Q: The target is a DUF5655 domain-containing protein from Desulfurococcus.

Target sequence: MVASEVEEAIKSVLAENKYKVIVKDIWEKSLTSGTMGFRLIYGIKEDSVVIARLGMNSIRLTIILRNSLSSEKASRLEEDGWKIDVRDEETVLSLRINNVQTEARYIWELLVKSLG

Starting minibinder: HKLTVKEVKKMVKKVIDKLEEDPESDNPAVIRERLYKKLAKKFKGSDKELLKAVVKVAKKKDTAAAKELVETFKALIIAYSGTEYSDEELEDQ

Modelled complex:
Amino acid sequence: MVASEVEEAIKSVLAENKYKVIVKDIWEKSLTSGTMGFRLIYGIKEDSVVIARLGMNSIRLTIILRNSLSSEKASRLEEDGWKIDVRDEETVLSLRINNVQTEARYIWELLVKSLG
Amino acid sequence: HKLTVKEVKKMVKKVIDKLEEDPESDNPAVIRERLYKKLAKKFKGSDKELLKAVVKVAKKKDTAAAKELVETFKALIIAYSGTEYSDEELEDQ
Repeated sequence: MVASEVEEAIKSVLAENKYKVIVKDIWEKSLTSGTMGFRLIYGIKEDSVVIARLGMNSIRLTIILRNSLSSEKASRLEEDGWKIDVRDEETVLSLRINNVQTEARYIWELLVKSLG
Repeated sequence: HKLTVKEVKKMVKKVIDKLEEDPESDNPAVIRERLYKKLAKKFKGSDKELLKAVVKVAKKKDTAAAKELVETFKALIIAYSGTEYSDEELEDQ
């Protein structure tokens, strides 16, 4: 289970960067496995969308930018583990963290660096 | 080439089925965003009509993948057009 401190860190960074924050809980009843769920945090503003998916065993972060990245910033993001998908009108950054014991401070610092 | 409502629903169902079958194949958020961009560019109707079509397909599926796609489209429409639709506005007629 992802710790509540991680969720609060994500919402705090998004709010500090002037994103509109939307939180949704998604639940599914499987025919064979019972009830499953995860939490989605969206950060929305004019030039970017941030999507955080907080699951049972992993955290998935996606940043959609409607502007270009400098090669210098792209290199730093790749060093931090981001996968970068450059398209005609936007760039999509993806990162998956498979350790739900990850500290909230680490997630906070990662996002401050990536959104700054 | 402009897409009809029927074609949109078919593409949406196909993507939901893909996300249900293999959630680890690619980054699911990238798949959902790519679908949105393609539909928003090629659909001949309004953003509201697009979202209604997605909601209608998603209600039939009633899975986490379908629900997440709806929420993703809502978020992207807010980001690109500034418009937030209520659940009541999106109900099937």

All structures here are modelled, and the effects on binding are predicted from them rather than measured.

What does K37R do in the binder's helix 2?

A: It is predicted to be damaging, so K37 stays. The lysine forms a salt bridge with target E90, whereas arginine lies against target R66. Trading an opposite charge for a like one probably explains the drop.

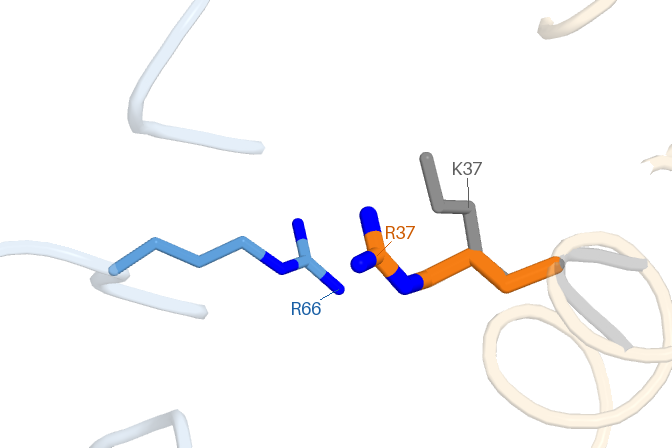
K37R near target R66, with the old binder laid onto the new pose, the old side chain gray, the new one orange and the target blue. Here and below, any dashes link polar atoms that lie close in one sampled model; the text goes by what most predictions agree on, which may be fewer bonds.

Q: What about V30A and E33Y together, in the same helix?

A: Predicted affinity is higher, and this mutant becomes the parent sequence. Y33 keeps the contact with target I64, giving up a salt bridge to target R87 but removing a negative charge near target E90. A30 only grazes target V92, which valine rests against, and binder K37 and Y80 lose their polar links to E90. Relief of repulsion may help, but neither replacement can be credited alone.

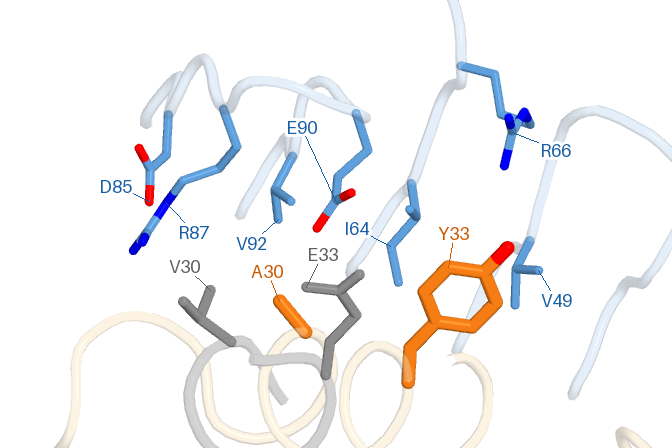
V30A and E33Y with target I64, R87, E90 and V92.

Q: How does K67V in helix 4 fare?

A: It ranks lower and is dropped. Valine still touches target I26, but its side chain cannot reproduce lysine's hydrogen bond to the backbone of target W27. Neighbouring contacts with target E28, K24 and Y42 also go, suggesting that lysine helps seat the helix.

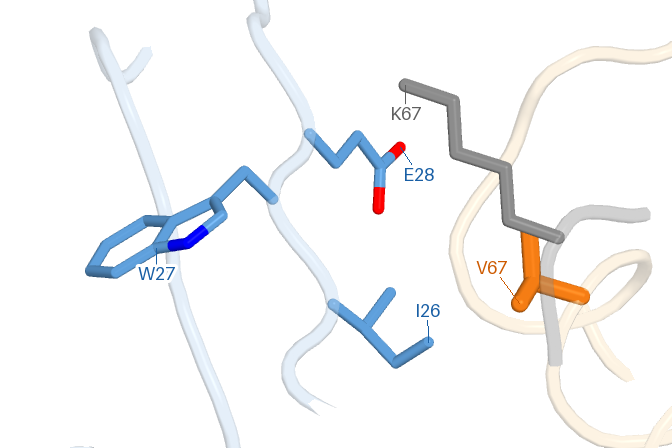
K67V beside target I26, W27 and E28.

Q: And E24D, in a binder loop?

A: It is predicted to be tolerated, without a gain, so E24 remains. The shorter acid forms a salt bridge with target R60 instead of R96, while binder N27 loses a hydrogen bond to target S94. One charge pair seems about as useful as the other.

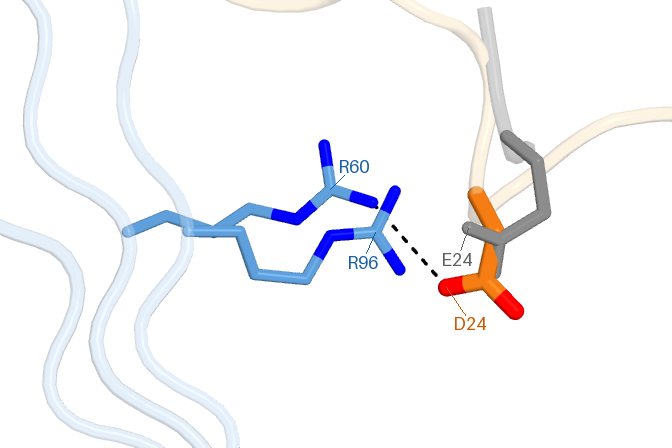
E24D with target R60 and R96.

Q: What happens with E71R in helix 4?

A: Predicted affinity is far lower, and the parent sequence stands. E71 forms a salt bridge with target K24, so reversing its charge plausibly brings repulsion. The mutant cannot be placed reliably on the target, leaving its contacts unknown.

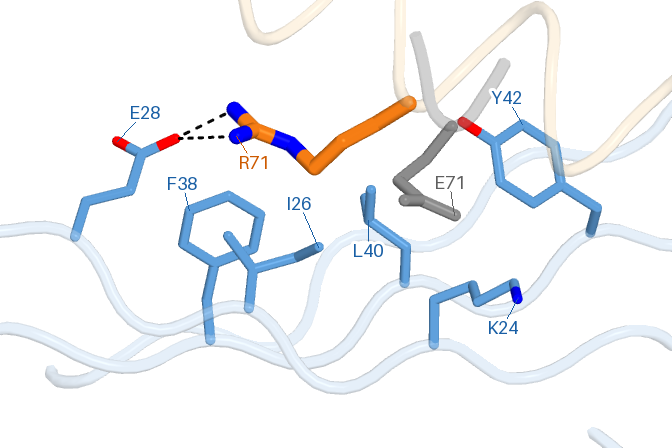
E71R among target K24, I26 and Y42.

Q: What if E68A is combined with E71K on that helix?

A: The pair is predicted to be severely damaging, and neither is kept. In the parent sequence, E68 lies against target F38 and L40 and pairs with target R53, while E71 pairs with target K24. Alanine and lysine can supply neither salt bridge. The mutant's binding geometry is uncertain, and the cost of E68A alone is unknown.

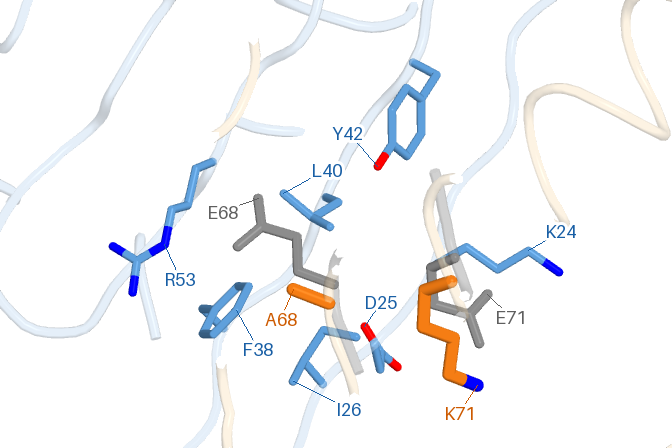
E68A and E71K with target K24, F38, L40 and R53.

Q: How does R34L in helix 2 compare?

A: It ranks about level and is not adopted. Leucine keeps arginine's contact with target R87 without the like charge, and binder K37 regains its salt bridge to target E90. These changes look helpful, so the contacts do not explain the flat result.

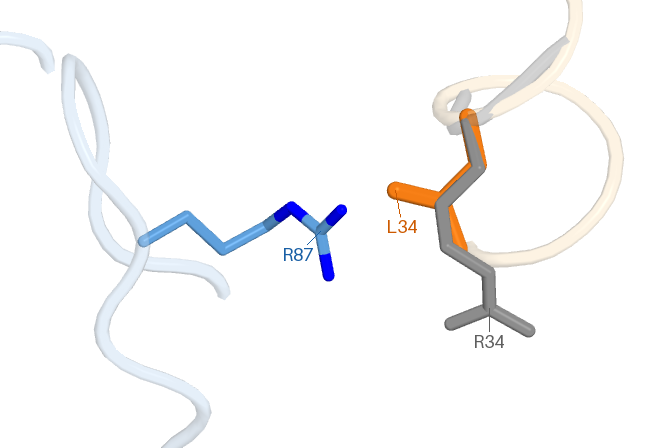
R34L beside target R87, with the old binder laid onto the new pose.

Q: What does A79Y do in helix 4?

A: Predicted affinity is lower, so A79 stays. Alanine only brushes target I44, whereas tyrosine reaches target I44, D47, S48, V49 and R66. More contact need not mean a better fit: the ring may crowd this site or shield polar groups from water.

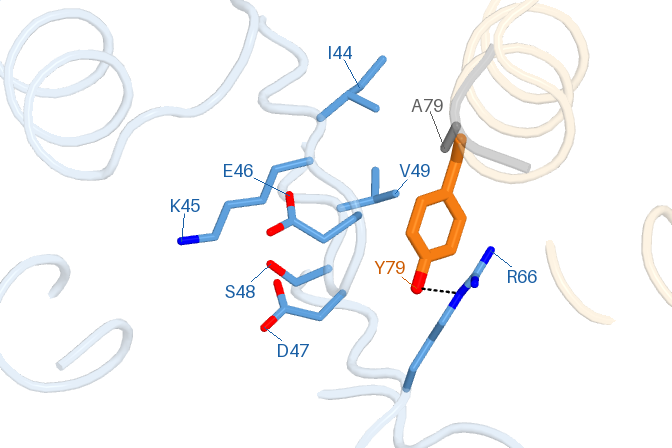
A79Y with target I44, D47, S48, V49 and R66, with the old binder laid onto the new pose.

Q: And R34M, back in helix 2?

A: Predicted affinity is essentially unchanged, and R34 is retained. Methionine removes the like charge beside target R87 and touches both R87 and E90, while binder N27 gains a hydrogen bond to target T62. Together with leucine, this suggests that the position's charge matters little.

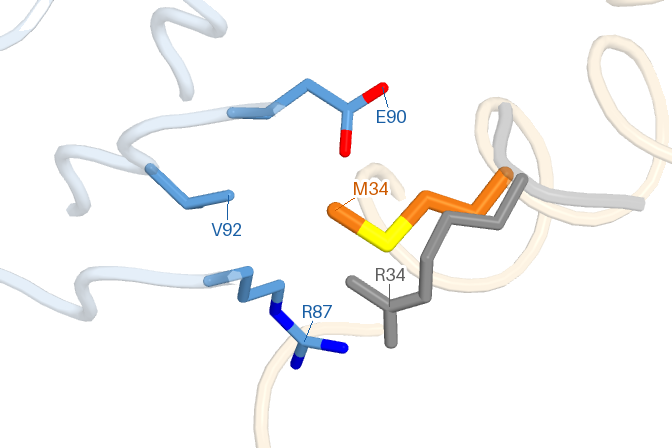
R34M near target R87, E90 and V92.

Q: What about T72V with L76F in helix 4?

A: This mutant ranks lower and is set aside. T72 hydrogen-bonds to target Y42, while valine, similar in size but lacking the hydroxyl, scarcely meets it. Binder position 76 goes from a faint contact with target V49 to resting against target I64. The lost hydrogen bonding is a plausible cause, though the replacements are not separated.

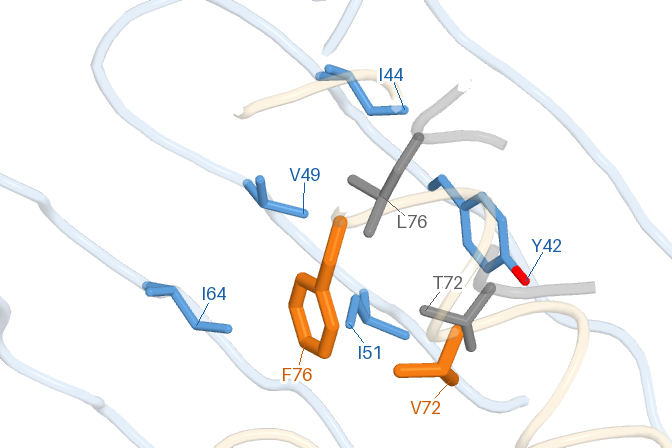
T72V and L76F with target Y42, V49 and I64.

Q: How does A64I in the binder's helix 4 fare?

A: It is predicted to be advantageous and joins the parent sequence. Isoleucine keeps alanine's contacts with target E28 and F38, though not its backbone hydrogen bond to E28. Elsewhere, binder A29, A75 and Y80 gain contacts with target I51, I22 and I44, respectively. The larger hydrophobic side chain may cover F38 better and settle the binder against the strands.

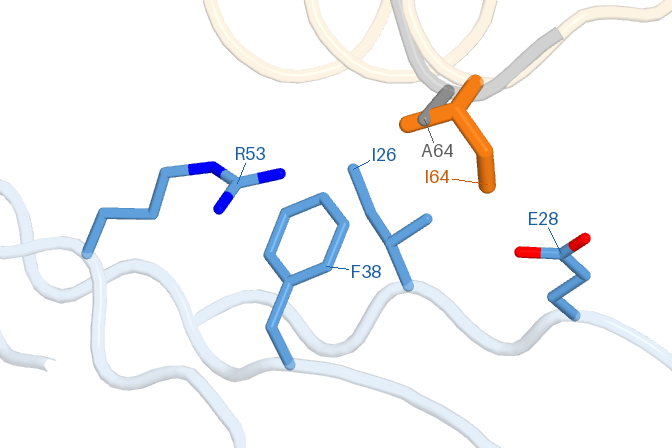
A64I among target I26, E28, F38 and R53.

Q: What does L76Y do in that helix?

A: The mutant ranks higher and becomes the parent sequence. Leucine now contacts target I44, and tyrosine extends that to target V49. Broader coverage of this hydrophobic patch apparently outweighs losing binder T72's backbone hydrogen bond to target Y42 and binder A75's contact with target I22. The earlier phenylalanine comes with T72V and a different parent sequence, so it cannot show whether tyrosine's hydroxyl matters.

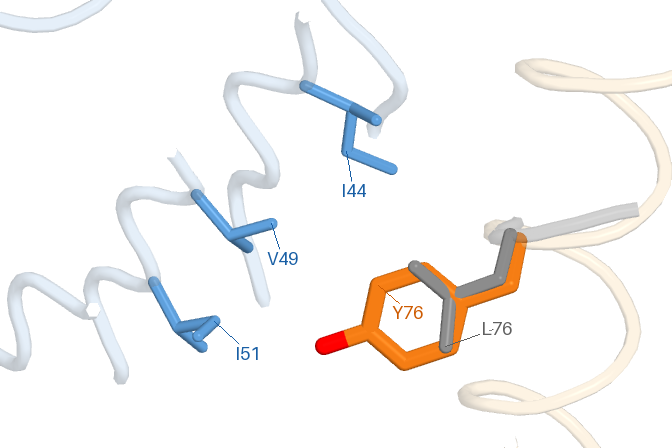
L76Y with target I44, V49 and I51.

Q: And E71Q, also in helix 4?

A: It is predicted to be tolerated, though E71 stays. Glutamine loses the salt bridge but, like glutamate, lies along target K24 and I26. The charge pair therefore seems dispensable, and the arginine and lysine mutants more likely suffer from introducing a positive charge here.

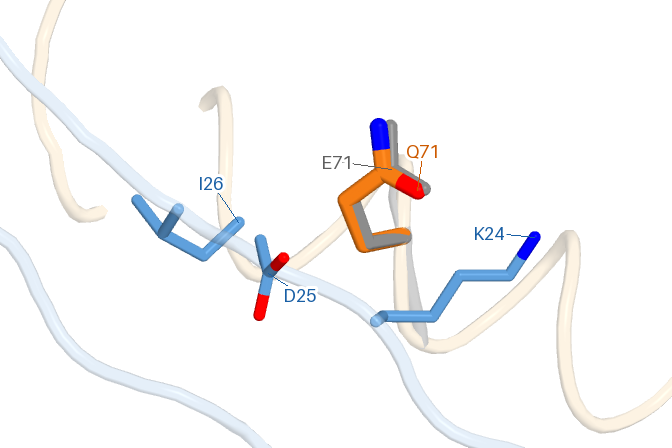
E71Q beside target K24, D25 and I26.

Q: What about P23I in the loop together with P28D in helix 2?

A: The mutant ranks about the same, and both prolines remain. Binder position 23 hardly reaches target R60 either way, while D28 turns proline's contact with R60 into a salt bridge. The loop gains polar links to target R60 and R96 but loses contacts with target R87, T62 and V92, so the changes may cancel.

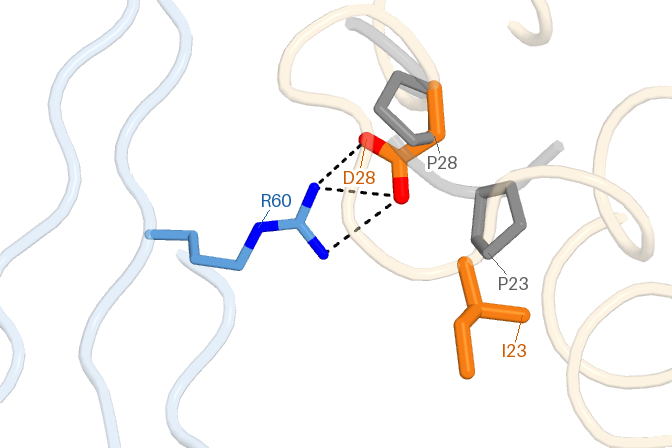
P23I and P28D near target R60.

Q: How does A75F in helix 4 compare?

A: It is predicted to be strongly damaging and is discarded. Alanine sits against target Y42, and phenylalanine adds target I22, I44 and V49. Farther away, helix 2 gains salt bridges, while binder D26 loses its link to target R87 and binder N27 its links to target T62 and V92. The ring may act as a wedge that shifts the binder, although the contacts alone do not explain so large a drop.

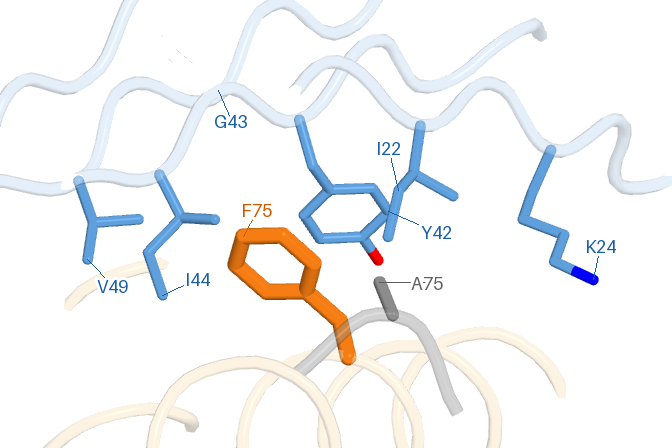
A75F among target I22, Y42, I44 and V49.

Q: What happens with D26W in the loop?

A: Predicted affinity is about the same, so D26 is kept. Its salt bridge to target R87 gives way to glancing tryptophan contacts with target R60, D85 and S94. Binder R34 comes to rest against R87, perhaps compensating.

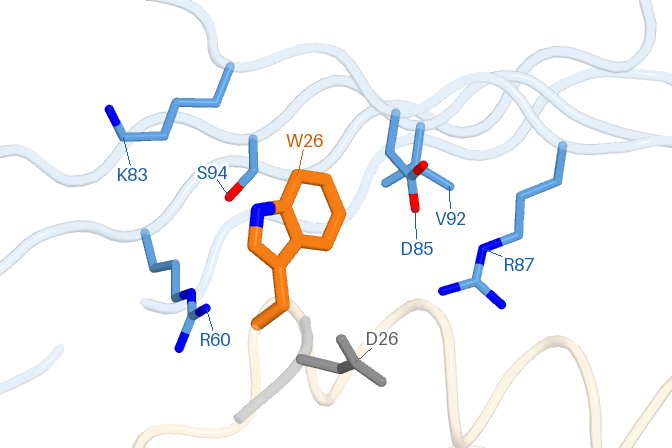
D26W with target R60, D85, R87 and S94.

Q: Which design is best overall?

A: The one carrying V30A, E33Y, A64I and L76Y. It ranks far higher than the start, and its interface is predicted with confidence.

Final sequence: HKLTVKEVKKMVKKVIDKLEEDPESDNPAAIRYRLYKKLAKKFKGSDKELLKAVVKVAKKKDTIAAKELVETFKAYIIAYSGTEYSDEELEDQ

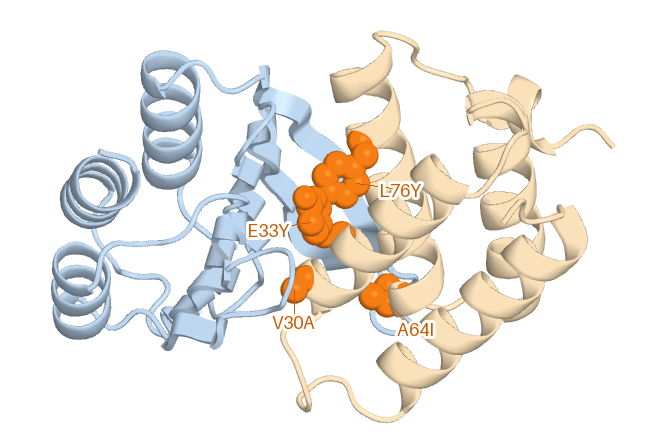
The final complex, with the target pale blue, the binder pale orange and side chains that differ from the start as orange spheres.

Q: What does this target want from a binder?

A: The predictions favor hydrophobic coverage of its strands, with polar partners alongside. On binder helix 4, that means isoleucine at 64 against target F38, tyrosine at 76 over target I44 and V49, and small residues at 75 and 79. They favor keeping binder K67 for its hydrogen bond to the target's W27 backbone, and glutamate or glutamine at 71 beside target K24. Binder E68 and T72 supply polar links to target R53 and Y42, though their value is inferred only from paired replacements.

On helix 2, the predictions favor A30 and Y33 together, facing target V92 and I64, and lysine over arginine at 37. Binder positions 23, 24, 26, 28 and 34 accept the replacements tried without a predicted gain. The main things to avoid are a positive charge at binder position 71 and a bulky ring at 75 or, less severely, at 79.